# Fitting a helical minibinder to a thioesterase domain

The target is a thioesterase domain-containing protein from the bacterial order Hyphomicrobiales. Its binding site spans helices, loops and strands, mixing hydrophobic patches with polar groups and several lysines.

Target sequence: MVTLKKYEMTKAYQIIDEENFLTFCKDTIPSLKDFKLKINVFNESGVEIEYFPKEHHIGKSDKAWTHALFAIADLVSYACVLTRHPTAIPSVTTNMNANFFNTTHVCNVRANAKIQEHNEDFAHLTVDLVTFQGTPIAKITCNYLVVLP

The starting binder, with 68 residues in two helices: SKEERAERLFEESEKNKKRGEEIWARLTELVDEDNISNQEIGRIFMEWVYYSKRSIYFLMRGVITLNQ

Predicted starting complex, target first:
Amino acid sequence: MVTLKKYEMTKAYQIIDEENFLTFCKDTIPSLKDFKLKINVFNESGVEIEYFPKEHHIGKSDKAWTHALFAIADLVSYACVLTRHPTAIPSVTTNMNANFFNTTHVCNVRANAKIQEHNEDFAHLTVDLVTFQGTPIAKITCNYLVVLP
Amino acid sequence: SKEERAERLFEESEKNKKRGEEIWARLTELVDEDNISNQEIGRIFMEWVYYSKRSIYFLMRGVITLNQ
């Protein structure tokens, strides 16, 4: 039986946009519920999202947060696809490749995603991760298979 | 009925959501330990991605089904 809560979520998520994106992601991927995120840009030119790690993680080594950086890259890449196709259902079939420019400790991150190429079934994206001071952390490439309704 | 089909899709979404939570919890514990290889971290991370996307996939298929 479809619960009242699920039915109301279904109405809310017919279109995924800047206003509901973070809530949608946290509802569907509860692992992200404790991620502190702020959207700065959400349009067809690209997506910029800031990530604020928990205070007790600040200063830890790169290994302690690399999976979080990849999760952020995946999230901003999906947002970028949604700016073109607000009903897109992502299906990741591929790899995520990272080129790390600097060894940094856990810190606040600004992530910028842009679509390099796409069609109805595929999106190739790049994500630039930098510190709030502008120091490059990584460039991550993402390849998605995308399902349009 | 479309409500019954959507219900099954939402149930499948919940299964994948819970599996993703379990994997992320395991991953978070392992990355705090210096003894795990980057290769194993990457493998477990991609497993988390798989279930996370399935959670979205089945939820959105349920949404589409109810709005037909």

At the start, the binder's first helix lays W24 against target S31, F35, H67 and A71. Its second helix sets F45 against target F70, A71 and M96, and I56 against a patch around target F24 and I29.

A script picks substitutions and applies them to the best design so far. Nothing here is measured in an experiment: both structures and binding effects are computational predictions. Substitutions always refer to the binder, and target residues are labelled as such.

## Around target F24 and P30

The first design carries M60F, and it is predicted to perform better against the target than the starting binder. On the second helix, methionine touches target F24 and I89. Phenylalanine keeps both and also reaches target T10. A broad ring may suit this mostly hydrophobic patch, but contacts shift elsewhere too, including a new hydrogen bond from binder T28 to target H67, so the gain need not be local. M60F is carried forward.

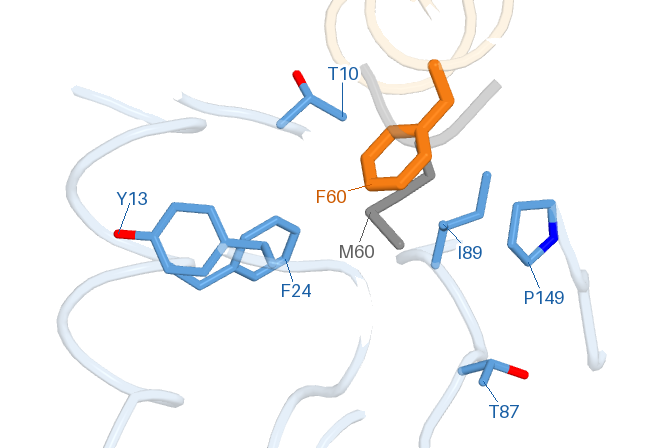
M60F beside target T10, F24 and I89, with the old side chain in gray, the new one in orange and target residues in blue. These views use one predicted model apiece and draw its polar contacts as dashes; the text goes by what most predictions agree on, which may be fewer bonds.

Judged against the best design so far, K17Q confers no real change in predicted binding. On the first helix, lysine sits near another positive charge, target K6. Glutamine removes that pairing, stays against target P30 and hydrogen-bonds to the backbone of target T28. The chemistry looks tidier, yet it brings no clear benefit, and lysine stays for now.

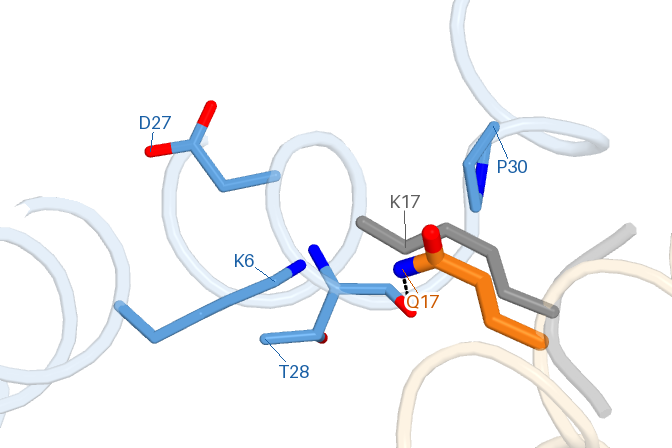
K17Q with target K6, D27, T28 and P30.

## Beside target H67 and along the second helix

Introduce V31G and what you get is an improvement in predicted binding. Valine, near the end of the first helix, rests against target A64 and H67, whereas glycine only grazes target W65 and H67. Meanwhile, binder D32 gains a hydrogen bond to the backbone of target K60, and binder N38 meets target F100. Removing the side chain plausibly lets this end of the binder settle into a better fit. V31G is kept.

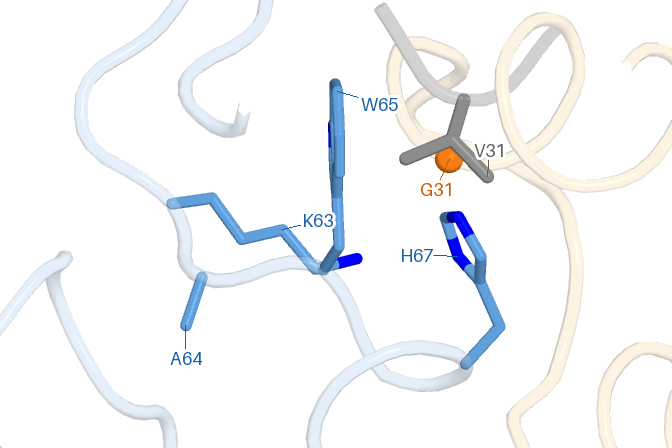
V31G near target K63, A64, W65 and H67.

The K17Q+W48F+N67D design looks like an improvement in the predictions. Binder Q17 again bonds to the backbone of target T28. In the middle of the second helix, F48 holds on to target I29 and S31, but gives up tryptophan's hydrogen bond to that serine and its reach to target L32 and A71. Near the binder's tip, D67 retains a hydrogen bond to target Y7 and adds a salt bridge with target K11.

That charge pair is an appealing explanation, especially as K17Q did little alone, but no single substitution can take the credit. All three are carried forward.

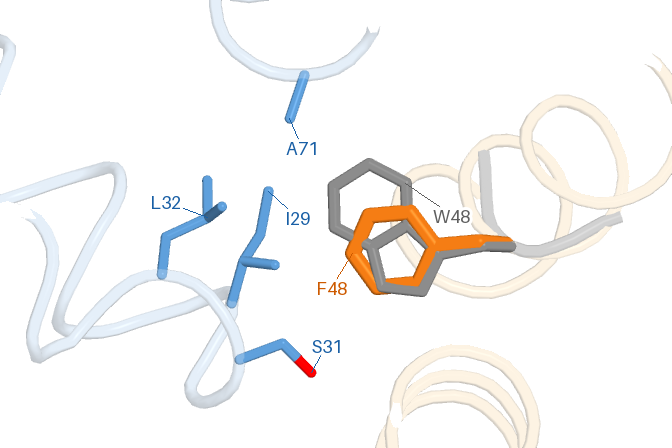
W48F with target I29, S31, L32 and A71.

Next the binder receives F60L, and the computed outcome is essentially no change. By now the ring at position 60 touches target T10, Y13, F24, I89 and P149, while leucine reaches only target I89 and P90. Those extra ring contacts seem dispensable in this background, which cautions against explaining M60F by packing alone. F60 stays.

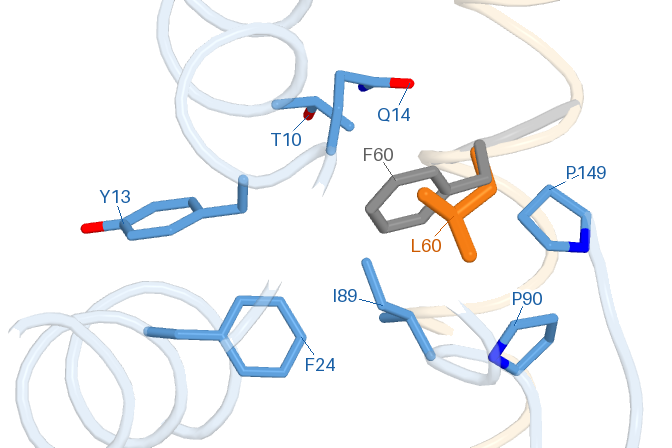
F60L among target T10, Y13, F24, I89, P90 and P149.

I41T is expected to leave binding as is. Early in the second helix, isoleucine lies against target T66 and H67. Threonine preserves both contacts and adds target F70. Both side chains branch close to the backbone, which may let either fit this partly polar surface. The best design so far retains I41.

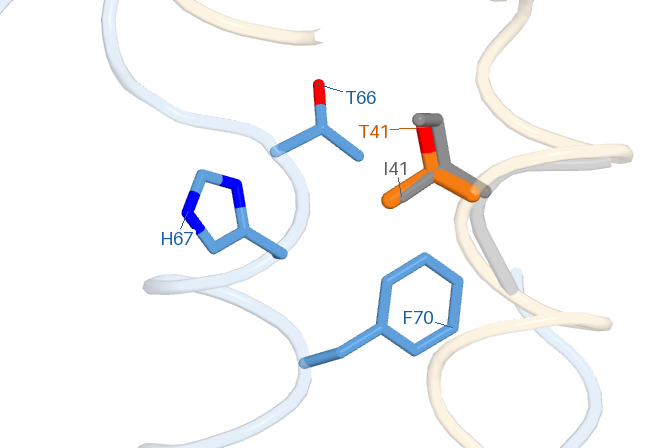
I41T beside target T66, H67 and F70.

Against the target, the F48Y design is predicted to perform on par with the best design so far. Tyrosine's hydroxyl offers a hydrogen bond to target S31, but phenylalanine's close fit against target I29 and S31 disappears, as does the contact between binder S52 and target I29. The gain and losses may cancel, and F48 remains.

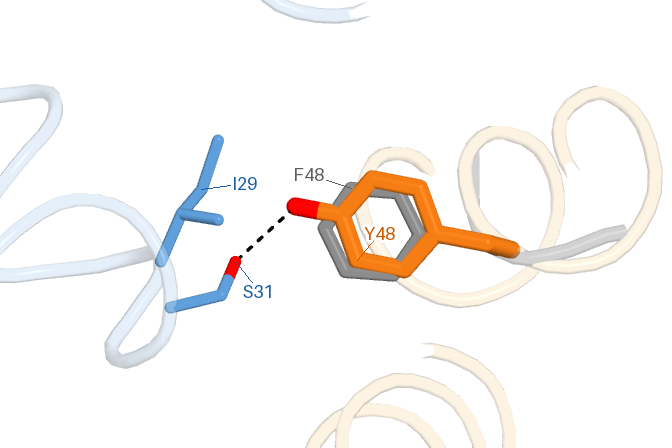
F48Y with target I29 and S31.

## The target's N-terminal region and the surface around P90

Compared with the best design so far, E7D+E11D+K53L confers diminished predicted binding. On the first helix, D7 turns a glancing contact with target T3 into a hydrogen bond, while position 11 has no lasting partner before or after. On the second helix, L53 trades lysine's hydrogen bond to target T93 for nonpolar contact with target P90, S91 and V92.

Farther away, binder D32 loses its hold on target G59 and K60. The lost polar interactions could explain the decline, though the blame cannot be assigned to one substitution. The set is dropped.

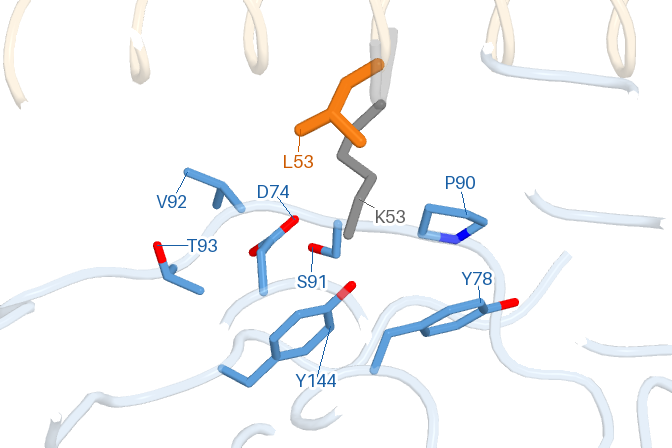
K53L near target D74, P90, S91, V92 and T93.

Make the substitution E11L and you get no shift in modelled binding. Neither glutamate nor leucine touches the target consistently, so a hydrophobic side chain here presumably has nothing to bury itself against. E11 stays.

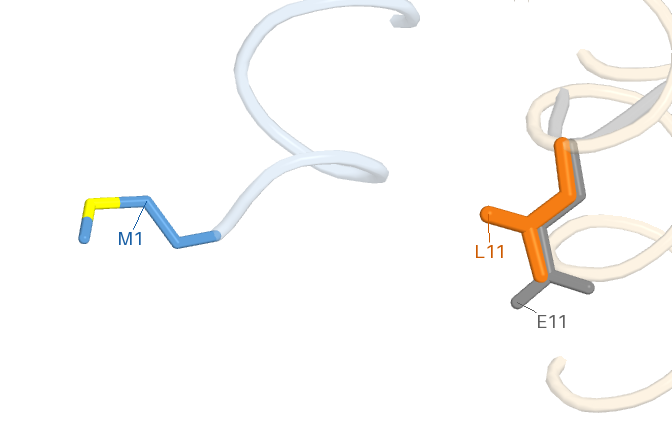
E11L shown with target M1.

Honestly, the F60Q design looks like a wash in the predictions. Of the ring's partners, glutamine keeps only target I89. Elsewhere, binder L59 picks up target T10 and binder K53 meets target V92, which may compensate. Position 60 appears to tolerate even a polar side chain at this stage, but F60 is retained.

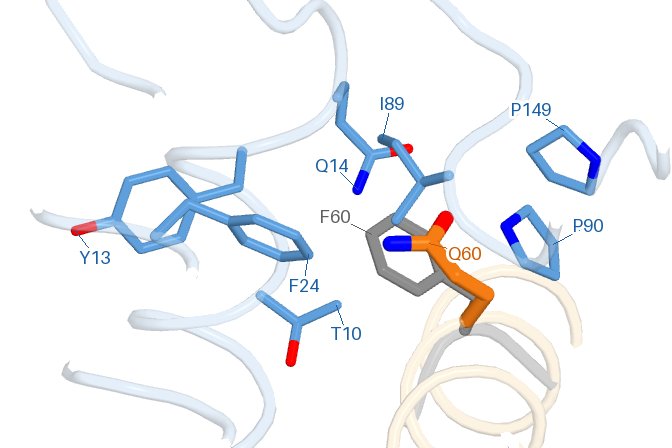
F60Q among target T10, Y13, F24, I89 and P149.

## The first helix, the connecting loop and their neighbours

The next substitution is Q17M, and the predicted outcome for binding is no change. Methionine still leans on target P30, but cannot donate glutamine's hydrogen bond to the backbone of target T28. Binder E14 also regains a salt bridge with target K6. As with K17Q, the hydrogen bond at this position seems optional. Q17 stays.

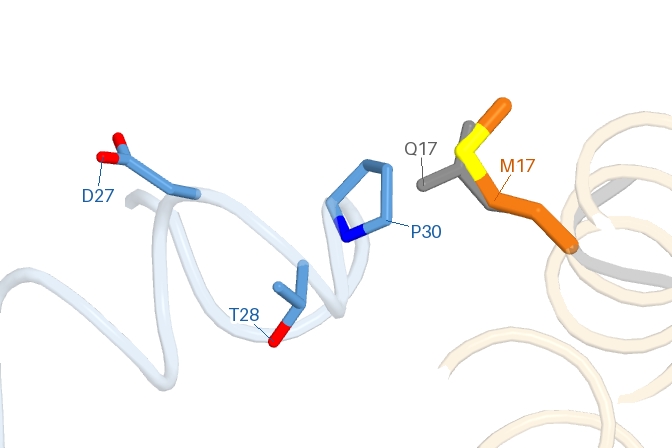
Q17M beside target D27, T28 and P30.

E11D on its own is expected to leave binding where it is. Shortening the acidic side chain neither makes nor breaks a stable contact with the target, and it is not adopted. This suggests that the decline with E7D+E11D+K53L comes from the other substitutions or from their combination.

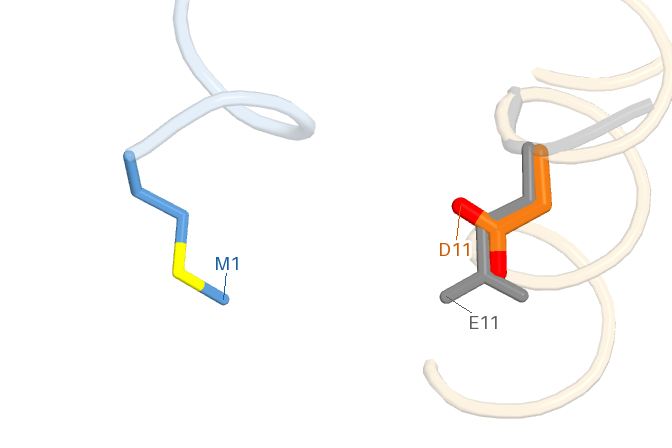
E11D shown with target M1.

The Q17K+E33A+I64N design is predicted to perform about as well as the best design so far. Lysine at 17 gives up the bond to target T28 and again sits near target K6, although binder E14 now pairs with that charge. In the loop, A33 preserves the hydrogen bond to target K63, which comes from the binder's backbone and so needs no glutamate. Late in the second helix, N64 only brushes target P149, where isoleucine rests against it. None of the three is kept.

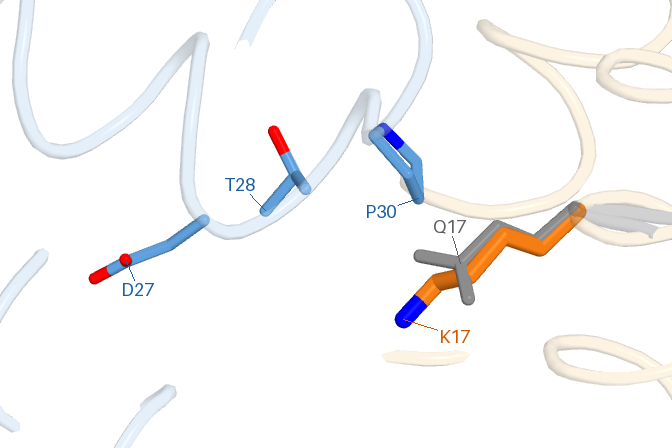
Q17K beside target D27, T28 and P30.

Judged against the best design so far, T28S+D34Y+K53L confers greatly diminished binding in the predictions. Binder T28 nestles against target W65 and hydrogen-bonds to target H67, while serine holds neither despite keeping a hydroxyl. In the loop, Y34 loses aspartate's faint contact with target K63. L53 gives up the bond to target T93 and merely skims target D74 and S91.

Binder F10, Q17 and D32 lose contacts as well, suggesting that the interface loosens broadly. K53L has now appeared in two designs predicted to be weaker, which makes it suspect, but neither isolates it. The set is discarded.

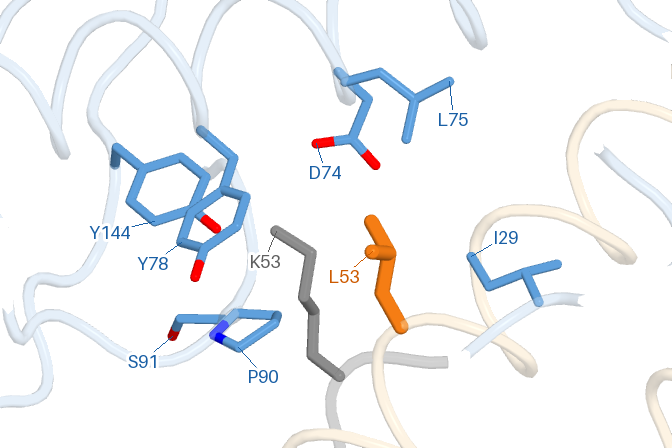
K53L near target D74, Y78, P90 and S91.

Introduce E21S and the result is no shift in computed binding. Glutamate on the first helix lies against target P30, whereas the shorter serine only just reaches target P30 and S31. Binder E14 gains contact with target K6. The glutamate's contact appears to contribute little, but with nothing gained, E21 stays.

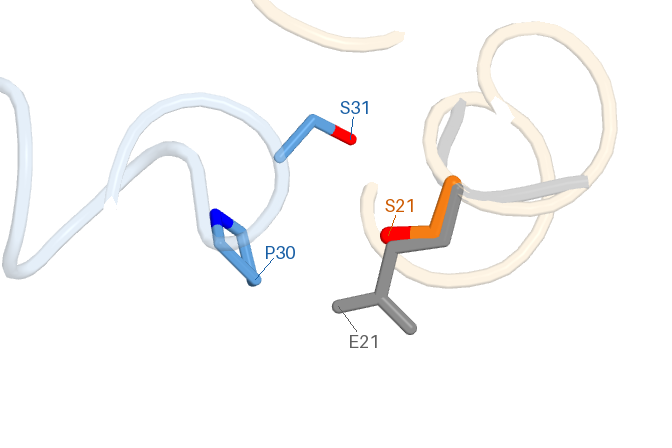
E21S with target P30 and S31.

## From the patch around target F70 to its C-terminus

In the predictions, D32M+F45I+F48W looks like a step backward. At the end of the first helix, aspartate touches target G59 and K60 and hydrogen-bonds to target W65 and the backbone of target K60. Methionine finds no stable partner there. On the second helix, I45 keeps target F70 and adds target H67, but loses the ring's contacts with target A71, D74 and M96. W48 recovers its bond to target S31 and its reach to target L32 and A71.

Binder T28 also lets go of target W65 and H67. The losses around the target loop and the central patch plausibly outweigh what tryptophan restores, though the three effects cannot be separated. None is carried forward.

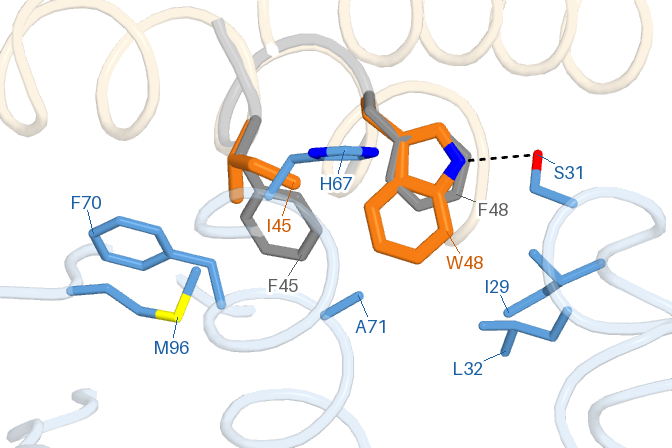
F45I+F48W among target I29, S31, H67, F70, A71 and M96.

Another design makes the substitution I64R, and the modelled outcome is no change. Isoleucine sits against target P149, the last residue of the chain, and arginine instead hydrogen-bonds to its backbone. Together with the design containing I64N, this suggests a permissive edge of the interface. I64 stays.

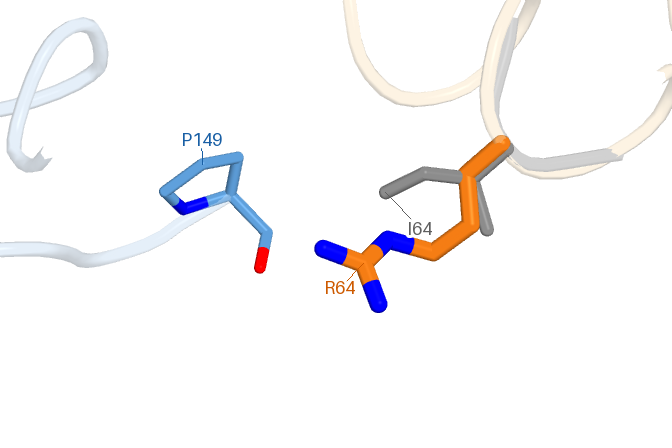
I64R beside target P149.

V49S is expected to leave binding much as it is. Midway along the second helix, valine touches target T93. Serine forms hydrogen bonds with target D74 and T93, and binder K53 gains contact with target V92. Polar groups must give up bonds to water to pair with each other, which may explain the even trade. V49 is retained.

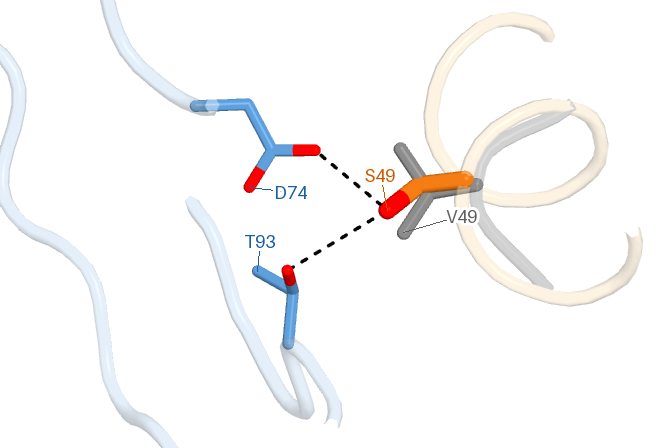
V49S with target D74 and T93.

## The interface as a whole

The best design overall is K17Q+V31G+W48F+M60F+N67D. It is predicted to bind far better than the starting design, and its interface is modelled with confidence.

Final sequence: SKEERAERLFEESEKNQKRGEEIWARLTELGDEDNISNQEIGRIFMEFVYYSKRSIYFLFRGVITLDQ

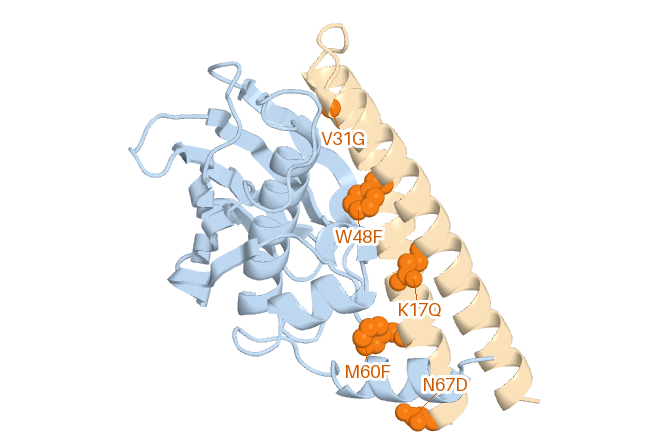
The final complex, with the target in pale blue, the binder in pale orange and side chains that differ from the start as orange spheres.

The predictions favor a binder with a long hydrophobic face. Aromatic W24 and F45 cover the region around target A71, I56 meets target F24 and I29, and F48 sits beside target I29 and S31. The case for these residues rests mainly on their contacts, since W24 and I56 are never varied and F45 changes only alongside other substitutions. At position 60, phenylalanine is favored over the original methionine, although leucine and glutamine do about as well in the later background.

Around that face, the predictions favor glycine over valine at 31, flanked by well-placed polar residues: binder T28 facing target W65 and H67, and binder D32 reaching the loop at target K60. The favored design also has K53 bonding to target T93 and an acidic D67 beside target K11.

They argue against combinations that put leucine at 53, shrink the ring at 45 or strip away the contacts of binder T28 and D32. Binder positions 11, 17, 21, 41, 49 and 64 accept the alternatives tried with little predicted effect, so an extra hydrogen bond or a more hydrophobic side chain there is not enough reason to expect tighter binding.